Side-chain swaps in a nanobody designed against a DNA repair methyltransferase

The target is methylated-DNA--[protein]-cysteine S-methyltransferase from Rikenellaceae.

Target sequence: MEIRYTTDRLSVRCVEYDFVQTAFGEMLTAWCCERERELCFATFTTYLGREAAFAELRALFASATMKKIDSKEDIITTPPQRILLAGTQFRLDVWRALLSIERGRTTTYAALAAIAGHPTAVRAVATSVGRNPISVIVPCHRIVPAAGGIGNYHSGAEIKRRLLEWEAR

Starting nanobody, numbered sequentially rather than by an antibody scheme: EVQLQESGGGLVQAGGSLRLSCAASGRTSSIIVMGWFRQAPGKEREFVAEIGRFLGRTYYADSVKGRFTISRDNAKNTVYLQMNSLKPEDTAVYYCAAKHLQDLKRYYWGQGTQVTVSS

Backbone model:
């Protein structure tokens, strides 16, 4: 999987999107279309609904034309060849660190902050984890509280439980 | 941190049935999978069955499919193994196993319970 990082999310001018059914629920998926096709947004709609998910997409790529397409790509079963991560350098550091946590592993927010190069900024790291633009592919579900339990997840704790149970296999 | 206590083992005739229980205690809020392994004399410990705590998905070794059923009671942090149509080759020590959220590749083990199937 090829990963492109940018701090200039407003340079994204064209986004194609669809609502796609997956084994873990419906996702809003979006693809940058200025260059090679790159997955740039994915979130579950089950917890917050379609309108809230689309509002998140609009806010992330505020300068982009949004084109509804008929895409049947389930990114969980058929992972994308290319992704685009757009955000501040701090957020990119956190999301890059998330990508180093392999399937079948978990870690804490404090350990993630150290991996990201920001060991004293654990609260800001946790906020950046919750701002993950590409659910599942960038594995924020693999971060669990040191005190135990499942913790929070942007799309609801039930989806996080299901993802972790599936990855424990 | 997590303690697993098996019960329900014993002696049973071939073709009979037995039900194993495994109760978890300690830091149980972080358990994500529970299941059973078994070890016969002179053999390596082998997977029997497992059940997910949240989705309840079950998985079975081919040698026990259709004869064994795993189930759970999440309120009691307990899993059960119903073993039907028992054969002498099912004779083993049965170990309860659990996976914890902190490391999804690591098993916590119980002390084991003996199951003996006589002909």
């Amino acid at each position: 999987m090829e990963i492109r990082y940018t701090t200039d999310r407003l340079s994204v001018r064209c986004v194609e999107y669809d609502f796609v059914q997956t084994a873990f629920g419906e996702m809003l998926t979006a693809w940058c279309c200025e260059r090679e096709r790159e997955l740039c947004f994915a979130t579950f709609t089950t917890y917050l609904g379609r309108e809230a998910a689309f509002a998140e997409l609009r806010a992330l790529f505020a300068s982009a034309t949004m084109k509804k397409i008929d895409s049947k790509e389930d990114i969980i079963t058929t992972p994308p060849q290319r992704i685009l991560l757009a955000g501040t350098q701090f957020r990119l550091d956190v999301w890059r660190a998330l990508l180093s946590i392999e399937r079948g592993r978990t870690t804490t927010y404090a350990a993630l902050a150290a991996i990201a190069g920001h060991p004293t900024a654990v609260r800001a790291v946790a906020t950046s984890v919750g701002r993950n633009p590409i659910s599942v592919i960038v594995p924020c579900h693999r971060i669990v509280p040191a005190a135990g339990g499942i913790g929070n997840y942007h799309s609801g704790a039930e989806i996080k439980r299901r993802l972790l149970e599936w990855e424990a296999r | 941190e997590v303690q697993l206590q098996e019960s329900g083992g014993g002696l049973v005739q071939a073709g009979g049935s037995l039900r194993l229980s495994c109760a978890a205690s300690g830091r149980t809020s972080s358990i994500i999978v529970m299941g059973w392994f078994r070890q016969a004399p002179g053999k390596e410990r082998e997977f029997v069955a497992e059940i997910g705590r949240f989705l309840g998905r079950t998985y079975y070794a081919d040698s026990v499919k259709g004869r064994f059923t795993i189930s759970r009671d999440n309120a009691k942090n307990t899993v059960y193994l119903q073993m039907n149509s028992l054969k002498p080759e099912d004779t083993a020590v049965y170990y309860c196993a659990a996976k914890h959220l902190q490391d999804l590749k690591r098993y916590y083990w119980g002390q084991g319970t003996q199951v003996t199937v006589s002909s």

All structures and binding outcomes here are computed predictions, and none has been measured in an assay.

Variant 1. With I32A in CDR1, E50Y in CDR2 and K105D in CDR3, the predicted interaction with the target is weakened. In the starting sequence, binder Ile32 rests against target Leu164 and Glu165, Glu50 forms a salt bridge with target Arg169, and Lys105 leans on target Gly104. The swaps shrink a hydrophobic side chain, remove one charge and reverse another. No reliable pose emerges, and any of them could be responsible.

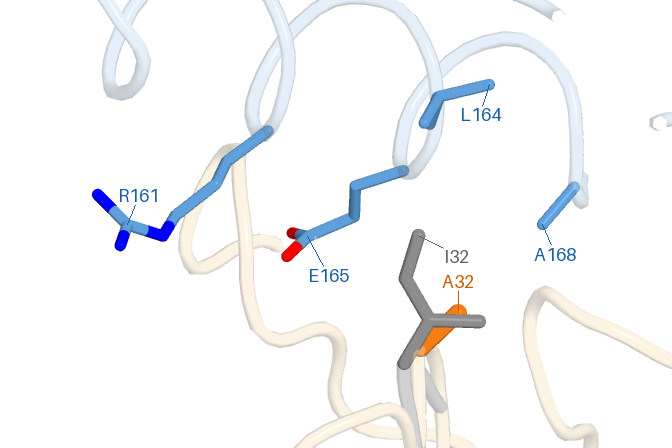
I32A, overlaid on the parent's pose near target Leu164 and Glu165, with the old side chain gray, the new one orange and target residues blue. Here and below, any dashes link polar atoms that lie close in one sampled model; only those that persist from model to model count as bonds in the text.

Variant 2. With S29F and S30D in CDR1, the binder is predicted to hold the target more firmly. Binder Ser29 only grazes target Gly149, whereas phenylalanine lies against Gly148 and Gly149, where the lack of side chains plausibly leaves room for a ring. Asp30 keeps serine's hydrogen bond to the Gly149 backbone. Binder Leu101 also trades target Leu164 for Val144. Both swaps enter the parent sequence, with their separate contributions unknown.

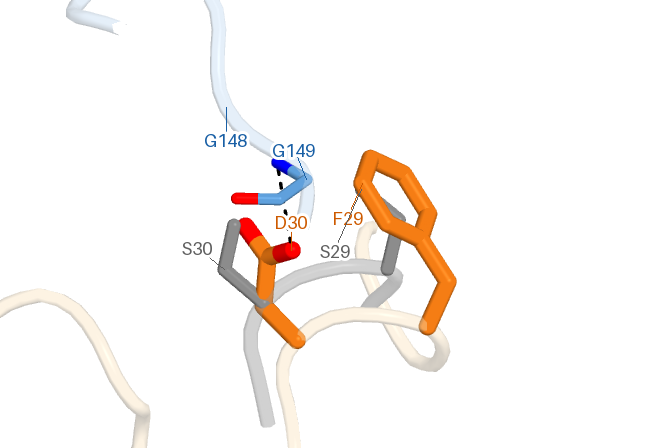
S29F and S30D beside target Gly148 and Gly149.

Variant 3. In predicted binding, F54H in CDR2 with Q102R in CDR3 is a large step backward from the parent sequence. Binder Phe54 packs against target Arg161 and hydrogen-bonds to Glu165 through its backbone, while Gln102 bonds to target Thr106 and Pro145. Histidine is more polar than phenylalanine, and arginine adds length and charge, but without a dependable pose the cause stays open.

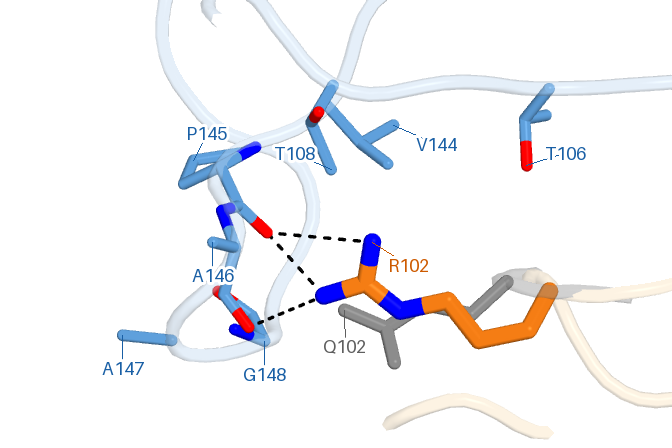
Q102R near target Thr106, Val144 and Pro145.

Variant 4. Under L55F in CDR2, interaction with the target is expected to be strongly disfavoured. Binder Leu55 sits against Arg162 and Glu165 on a target helix, with its backbone bonded to Glu165. This swap alone leaves the complex without a convincing pose, suggesting that a rigid aromatic ring is too bulky here.

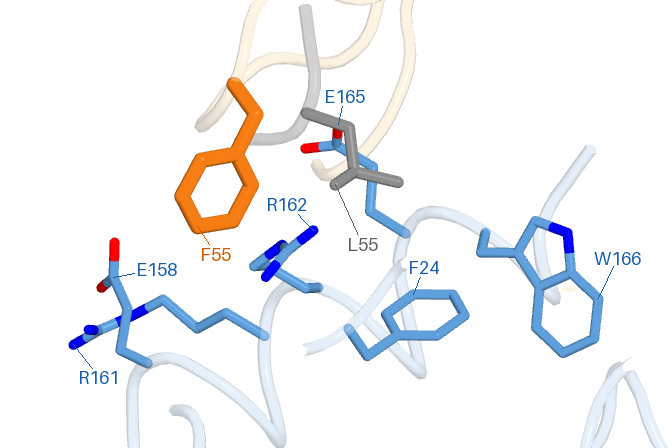
L55F near target Arg162, Glu165 and Trp166.

Variant 5. R53L in CDR2 is predicted to leave binding about unchanged. Arginine and leucine at this binder position make the same main-chain hydrogen bond to target Glu165, which probably explains why the positive charge is dispensable. The parent sequence keeps Arg53.

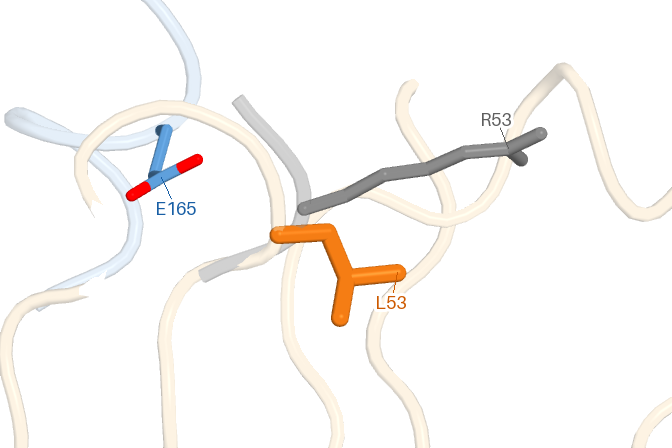
R53L beside target Glu165.

Variant 6. In the CDR3 variant L104V, the modelled interaction is greatly weakened. Binder Leu104 spans target Gly104, in a loop, and Ala168, in a helix. With valine, the binder cannot be placed reliably. Valine is also hydrophobic, but it is shorter and branches nearer the backbone, so reach and shape seem to matter.

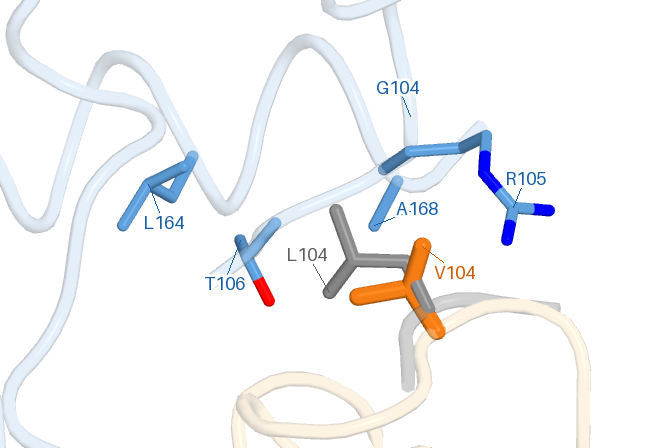
L104V near target Gly104, Thr106 and Ala168.

Variant 7. With L55T in CDR2, the binder is expected to grip the target more firmly. Threonine gives up leucine's contact with target Arg162, but keeps the packing and backbone bond to Glu165 and adds a side-chain hydrogen bond to it. Binder Lys99 also settles against target Ala168. Taken with L55F, this suggests that a compact hydroxyl donor suits the glutamate better than bulk does. Thr55 is carried forward.

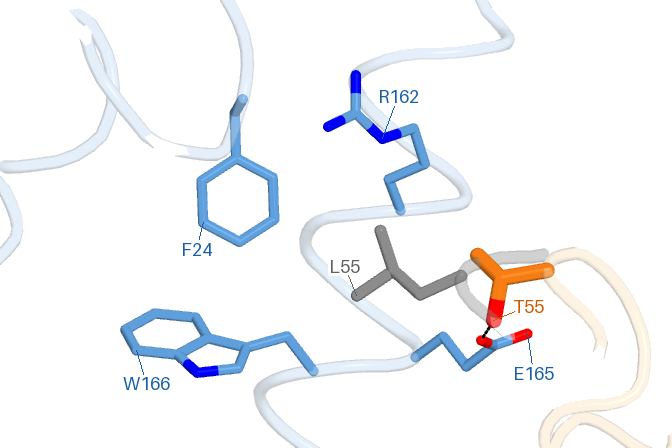
L55T near target Arg162 and Glu165.

Variant 8. F29D with I32V, both in CDR1, is a predicted improvement over the parent sequence. Binder Phe29 by now only brushes target Gly148 and Gly149, and aspartate makes no lasting contact, so the ring appears inessential. Val32 stays on target Glu165 but leaves Leu164, which binder Leu104 picks up. These contacts do not clearly explain the gain. Both swaps are kept.

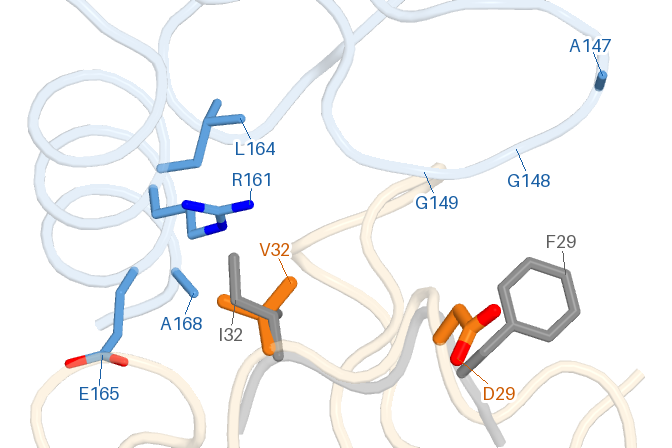
F29D and I32V with target Gly148, Gly149, Leu164 and Glu165.

Variant 9. Under D30V in CDR1 and Y59H in CDR2, the modelled interaction is strongly disfavoured. Valine cannot make the side-chain hydrogen bond that binder Asp30 offers the target Gly149 backbone, and it hardly meets that residue. His59 packs against target Arg169, as tyrosine does, and hydrogen-bonds to it. The lost Gly149 bond is the likelier cause, though neither swap is tested alone.

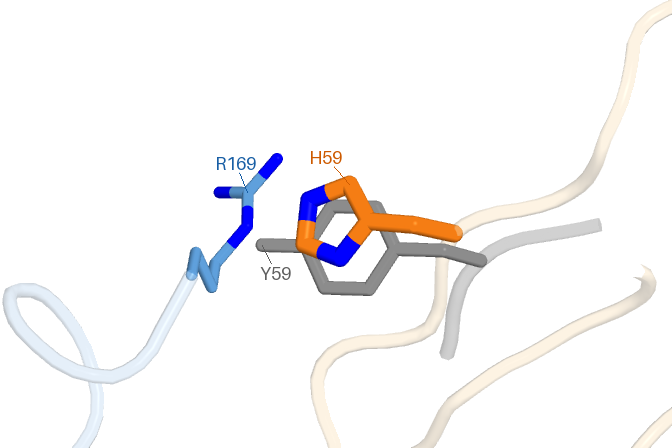
Y59H beside target Arg169.

Variant 10. Together, R27I and V32H in CDR1 and E50D in CDR2 are predicted to weaken binding sharply. Binder Arg27 skims the target loop from Ala146 to Gly148, Val32 rests on target Glu165, and Glu50 pairs with target Arg169. Histidine might crowd the helix, or the shorter aspartate might miss the arginine, but there is no trustworthy pose to check.

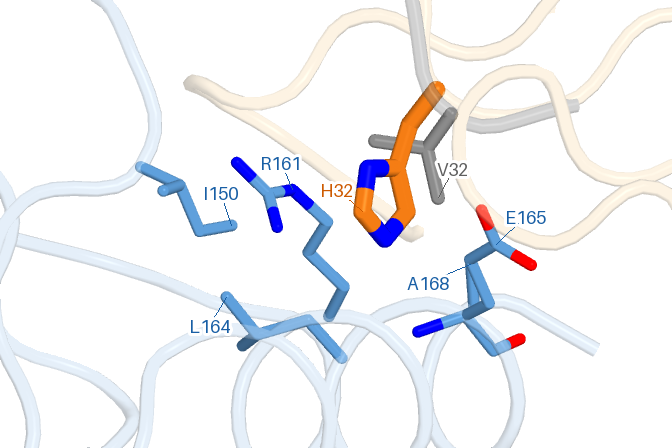
V32H near target Arg161, Leu164 and Glu165.

Variant 11. In the CDR2 variant with G52R and R53Y, the computed interaction is much weakened. Binder Gly52 scarcely meets target Glu165, whereas arginine bonds to its backbone and packs against both it and Arg169. That brings two positive charges together. Tyr53 also lacks the main-chain bond to Glu165, and binder Thr55 stops packing there, although Phe54 gains target Glu158 and Arg162. Repulsion and a disturbed loop probably outweigh the new contacts.

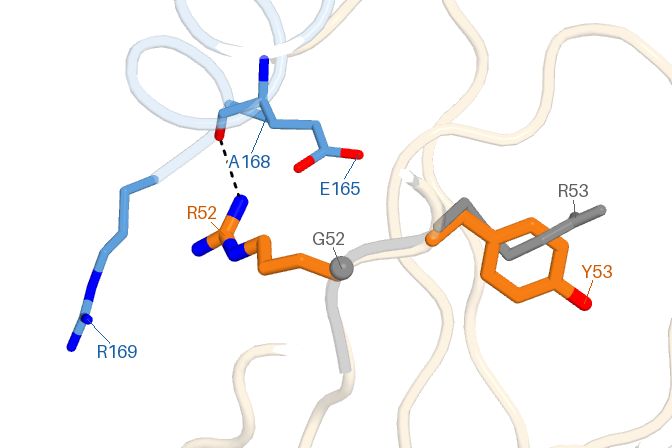
G52R and R53Y near target Glu165, Ala168 and Arg169.

Variant 12. With V33I in CDR1 and R53L and F54T in CDR2, the binder is predicted to hold on more firmly. Binder Val33 falls just short of target Glu165 and Ala168, while the larger isoleucine packs against Ala168 and Arg169. Leu53 and Thr54 retain their backbone bonds to Glu165, and Thr54 still lies against target Arg161, though it no longer packs on Glu165. Since R53L alone was neutral earlier, the gain more likely comes from the other swaps. All three join the parent sequence.

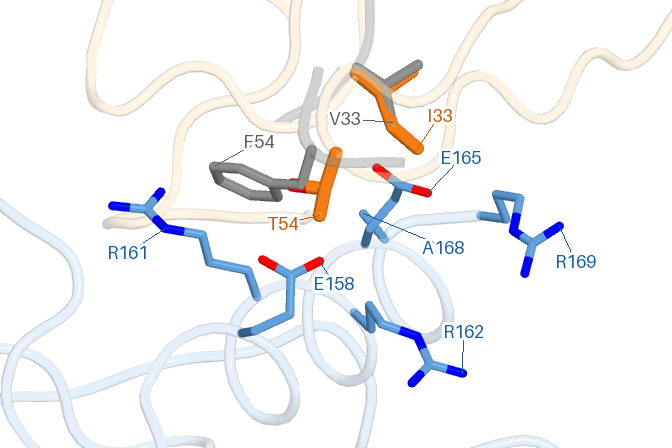
V33I and F54T near target Arg161, Glu165, Ala168 and Arg169.

Variant 13. For predicted binding, R57T and Y59Q in CDR2 with D103S in CDR3 improve on the parent sequence. Binder Arg57 sits close to the like charge of target Arg169, whereas neutral threonine packs against it. Gln59 gives up tyrosine's hydrogen bond and most of its packing there, and position 103 remains marginal beside target Thr106. Binder Lys105 leaves target Arg105 and bonds to the backbones of Glu167 and Arg169. Relieved repulsion is a plausible contributor, and all three swaps are retained.

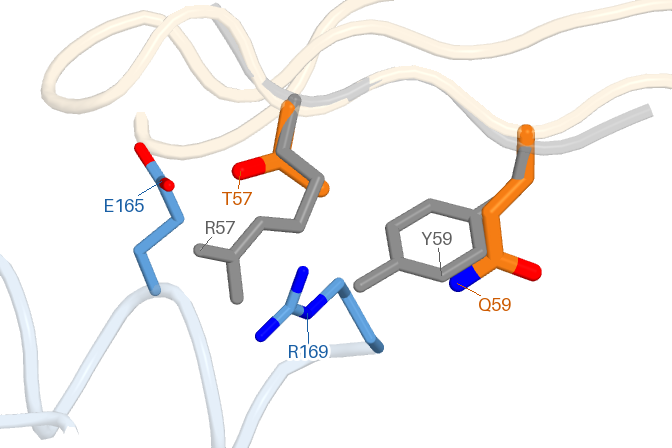
R57T and Y59Q near target Glu165 and Arg169.

Variant 14. Under I33V in CDR1, T57E in CDR2 and K105R in CDR3, interaction is expected to be heavily disfavoured. Binder Val33 loses target Ala168, while Glu57 adds a salt bridge to target Arg169. The new arginine abandons lysine's contacts with target Gly104, Glu167 and Arg169. It instead pairs with target Glu102 and bonds to the Arg103 backbone, close to the positive target Arg105. The added salt bridges apparently do not offset the losses.

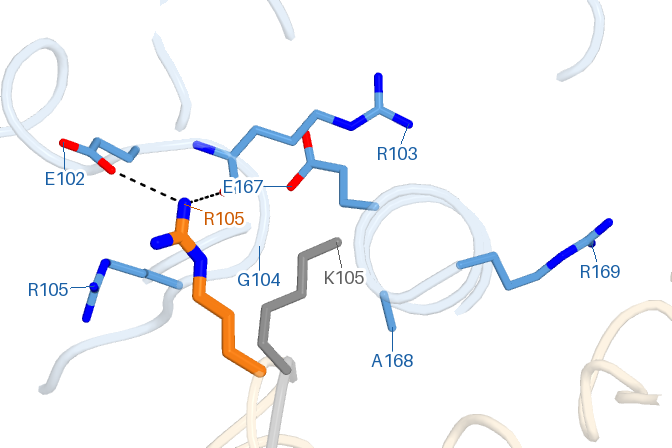
K105R among target Glu102, Arg103, Arg105, Glu167 and Arg169.

Variant 15. G52D and T54V in CDR2, with K99V in CDR3, are predicted to weaken binding greatly. Binder Gly52 and Thr54 both lie by target Glu165, with Thr54 also against Arg161, and Lys99 packs against target Ala168 and bonds to its backbone. Aspartate could repel the glutamate, and valine cannot supply lysine's bond. These remain guesses because no credible pose is found.

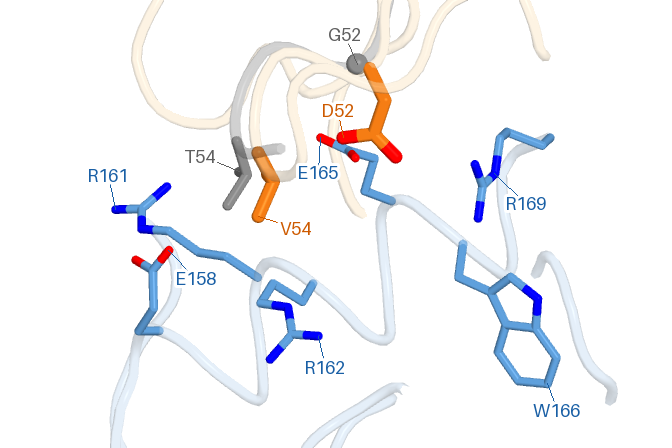
G52D and T54V, overlaid on the parent's pose near target Arg161, Glu165 and Arg169.

Variant 16. In the CDR3 variant K105R, the predicted interaction is weakened. The binder's arginine keeps contact with target Gly104 and again engages Glu102 and Arg103, but it presses against target Arg105 and loses the backbone bonds to Glu167 and Arg169. Lysine's smaller tip seems better suited to those bonds. The drop is milder than in variant 14, suggesting that I33V, T57E or both added to that loss.

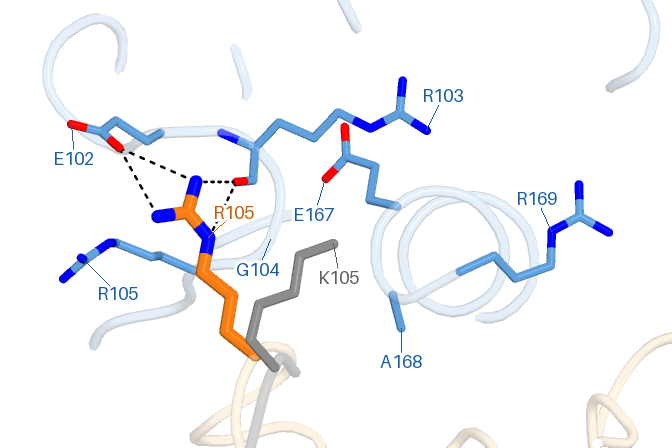
K105R with target Glu102, Gly104, Arg105, Glu167 and Arg169.

The best design overall is variant 13, which has a confidently modelled interface and far better predicted binding than the start. It carries S29D, S30D, I32V, V33I, R53L, F54T, L55T, R57T, Y59Q and D103S.

Final sequence: EVQLQESGGGLVQAGGSLRLSCAASGRTDDIVIMGWFRQAPGKEREFVAEIGLTTGTTQYADSVKGRFTISRDNAKNTVYLQMNSLKPEDTAVYYCAAKHLQSLKRYYWGQGTQVTVSS

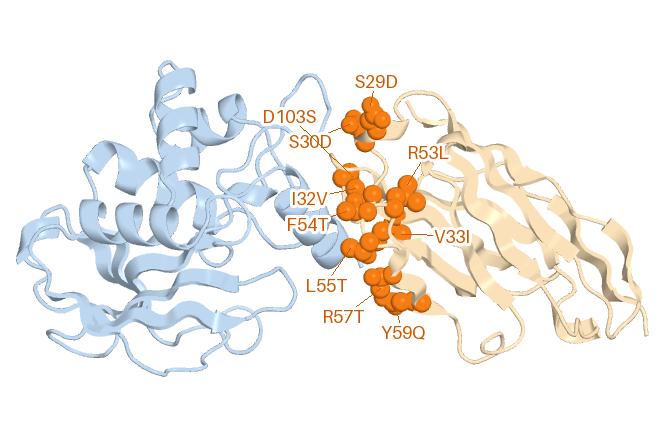
The final complex, with the target pale blue, the binder pale orange and side chains that differ from the start as orange spheres.

The predictions favor a binder that surrounds target Glu165 with main-chain hydrogen bonds from positions 53 to 55, a small hydroxyl side chain at 55 and modest hydrophobic packing from 32. Binder Thr54 suffices against target Arg161. Near target Ala168 and Arg169, they favor isoleucine at 33 and neutral threonine at 57, although both arrived with other swaps. Position 30 appears to need a polar side chain for the target Gly149 backbone.

In CDR3, the models favor leucine's reach at 104 and lysine at 105 for the backbones of target Glu167 and Arg169. They also retain binder Lys99 against target Ala168, Leu101 against target Val144, Gly149, Ile150 and Leu164, and main-chain bonds from 101 and 102 to target Thr106.

The clearest swaps to avoid, on these predictions, are phenylalanine at 55, valine at 104 and arginine at 105. Combined swaps also argue, less firmly, against replacing binder Gly52 or bringing an arginine close to target Arg169.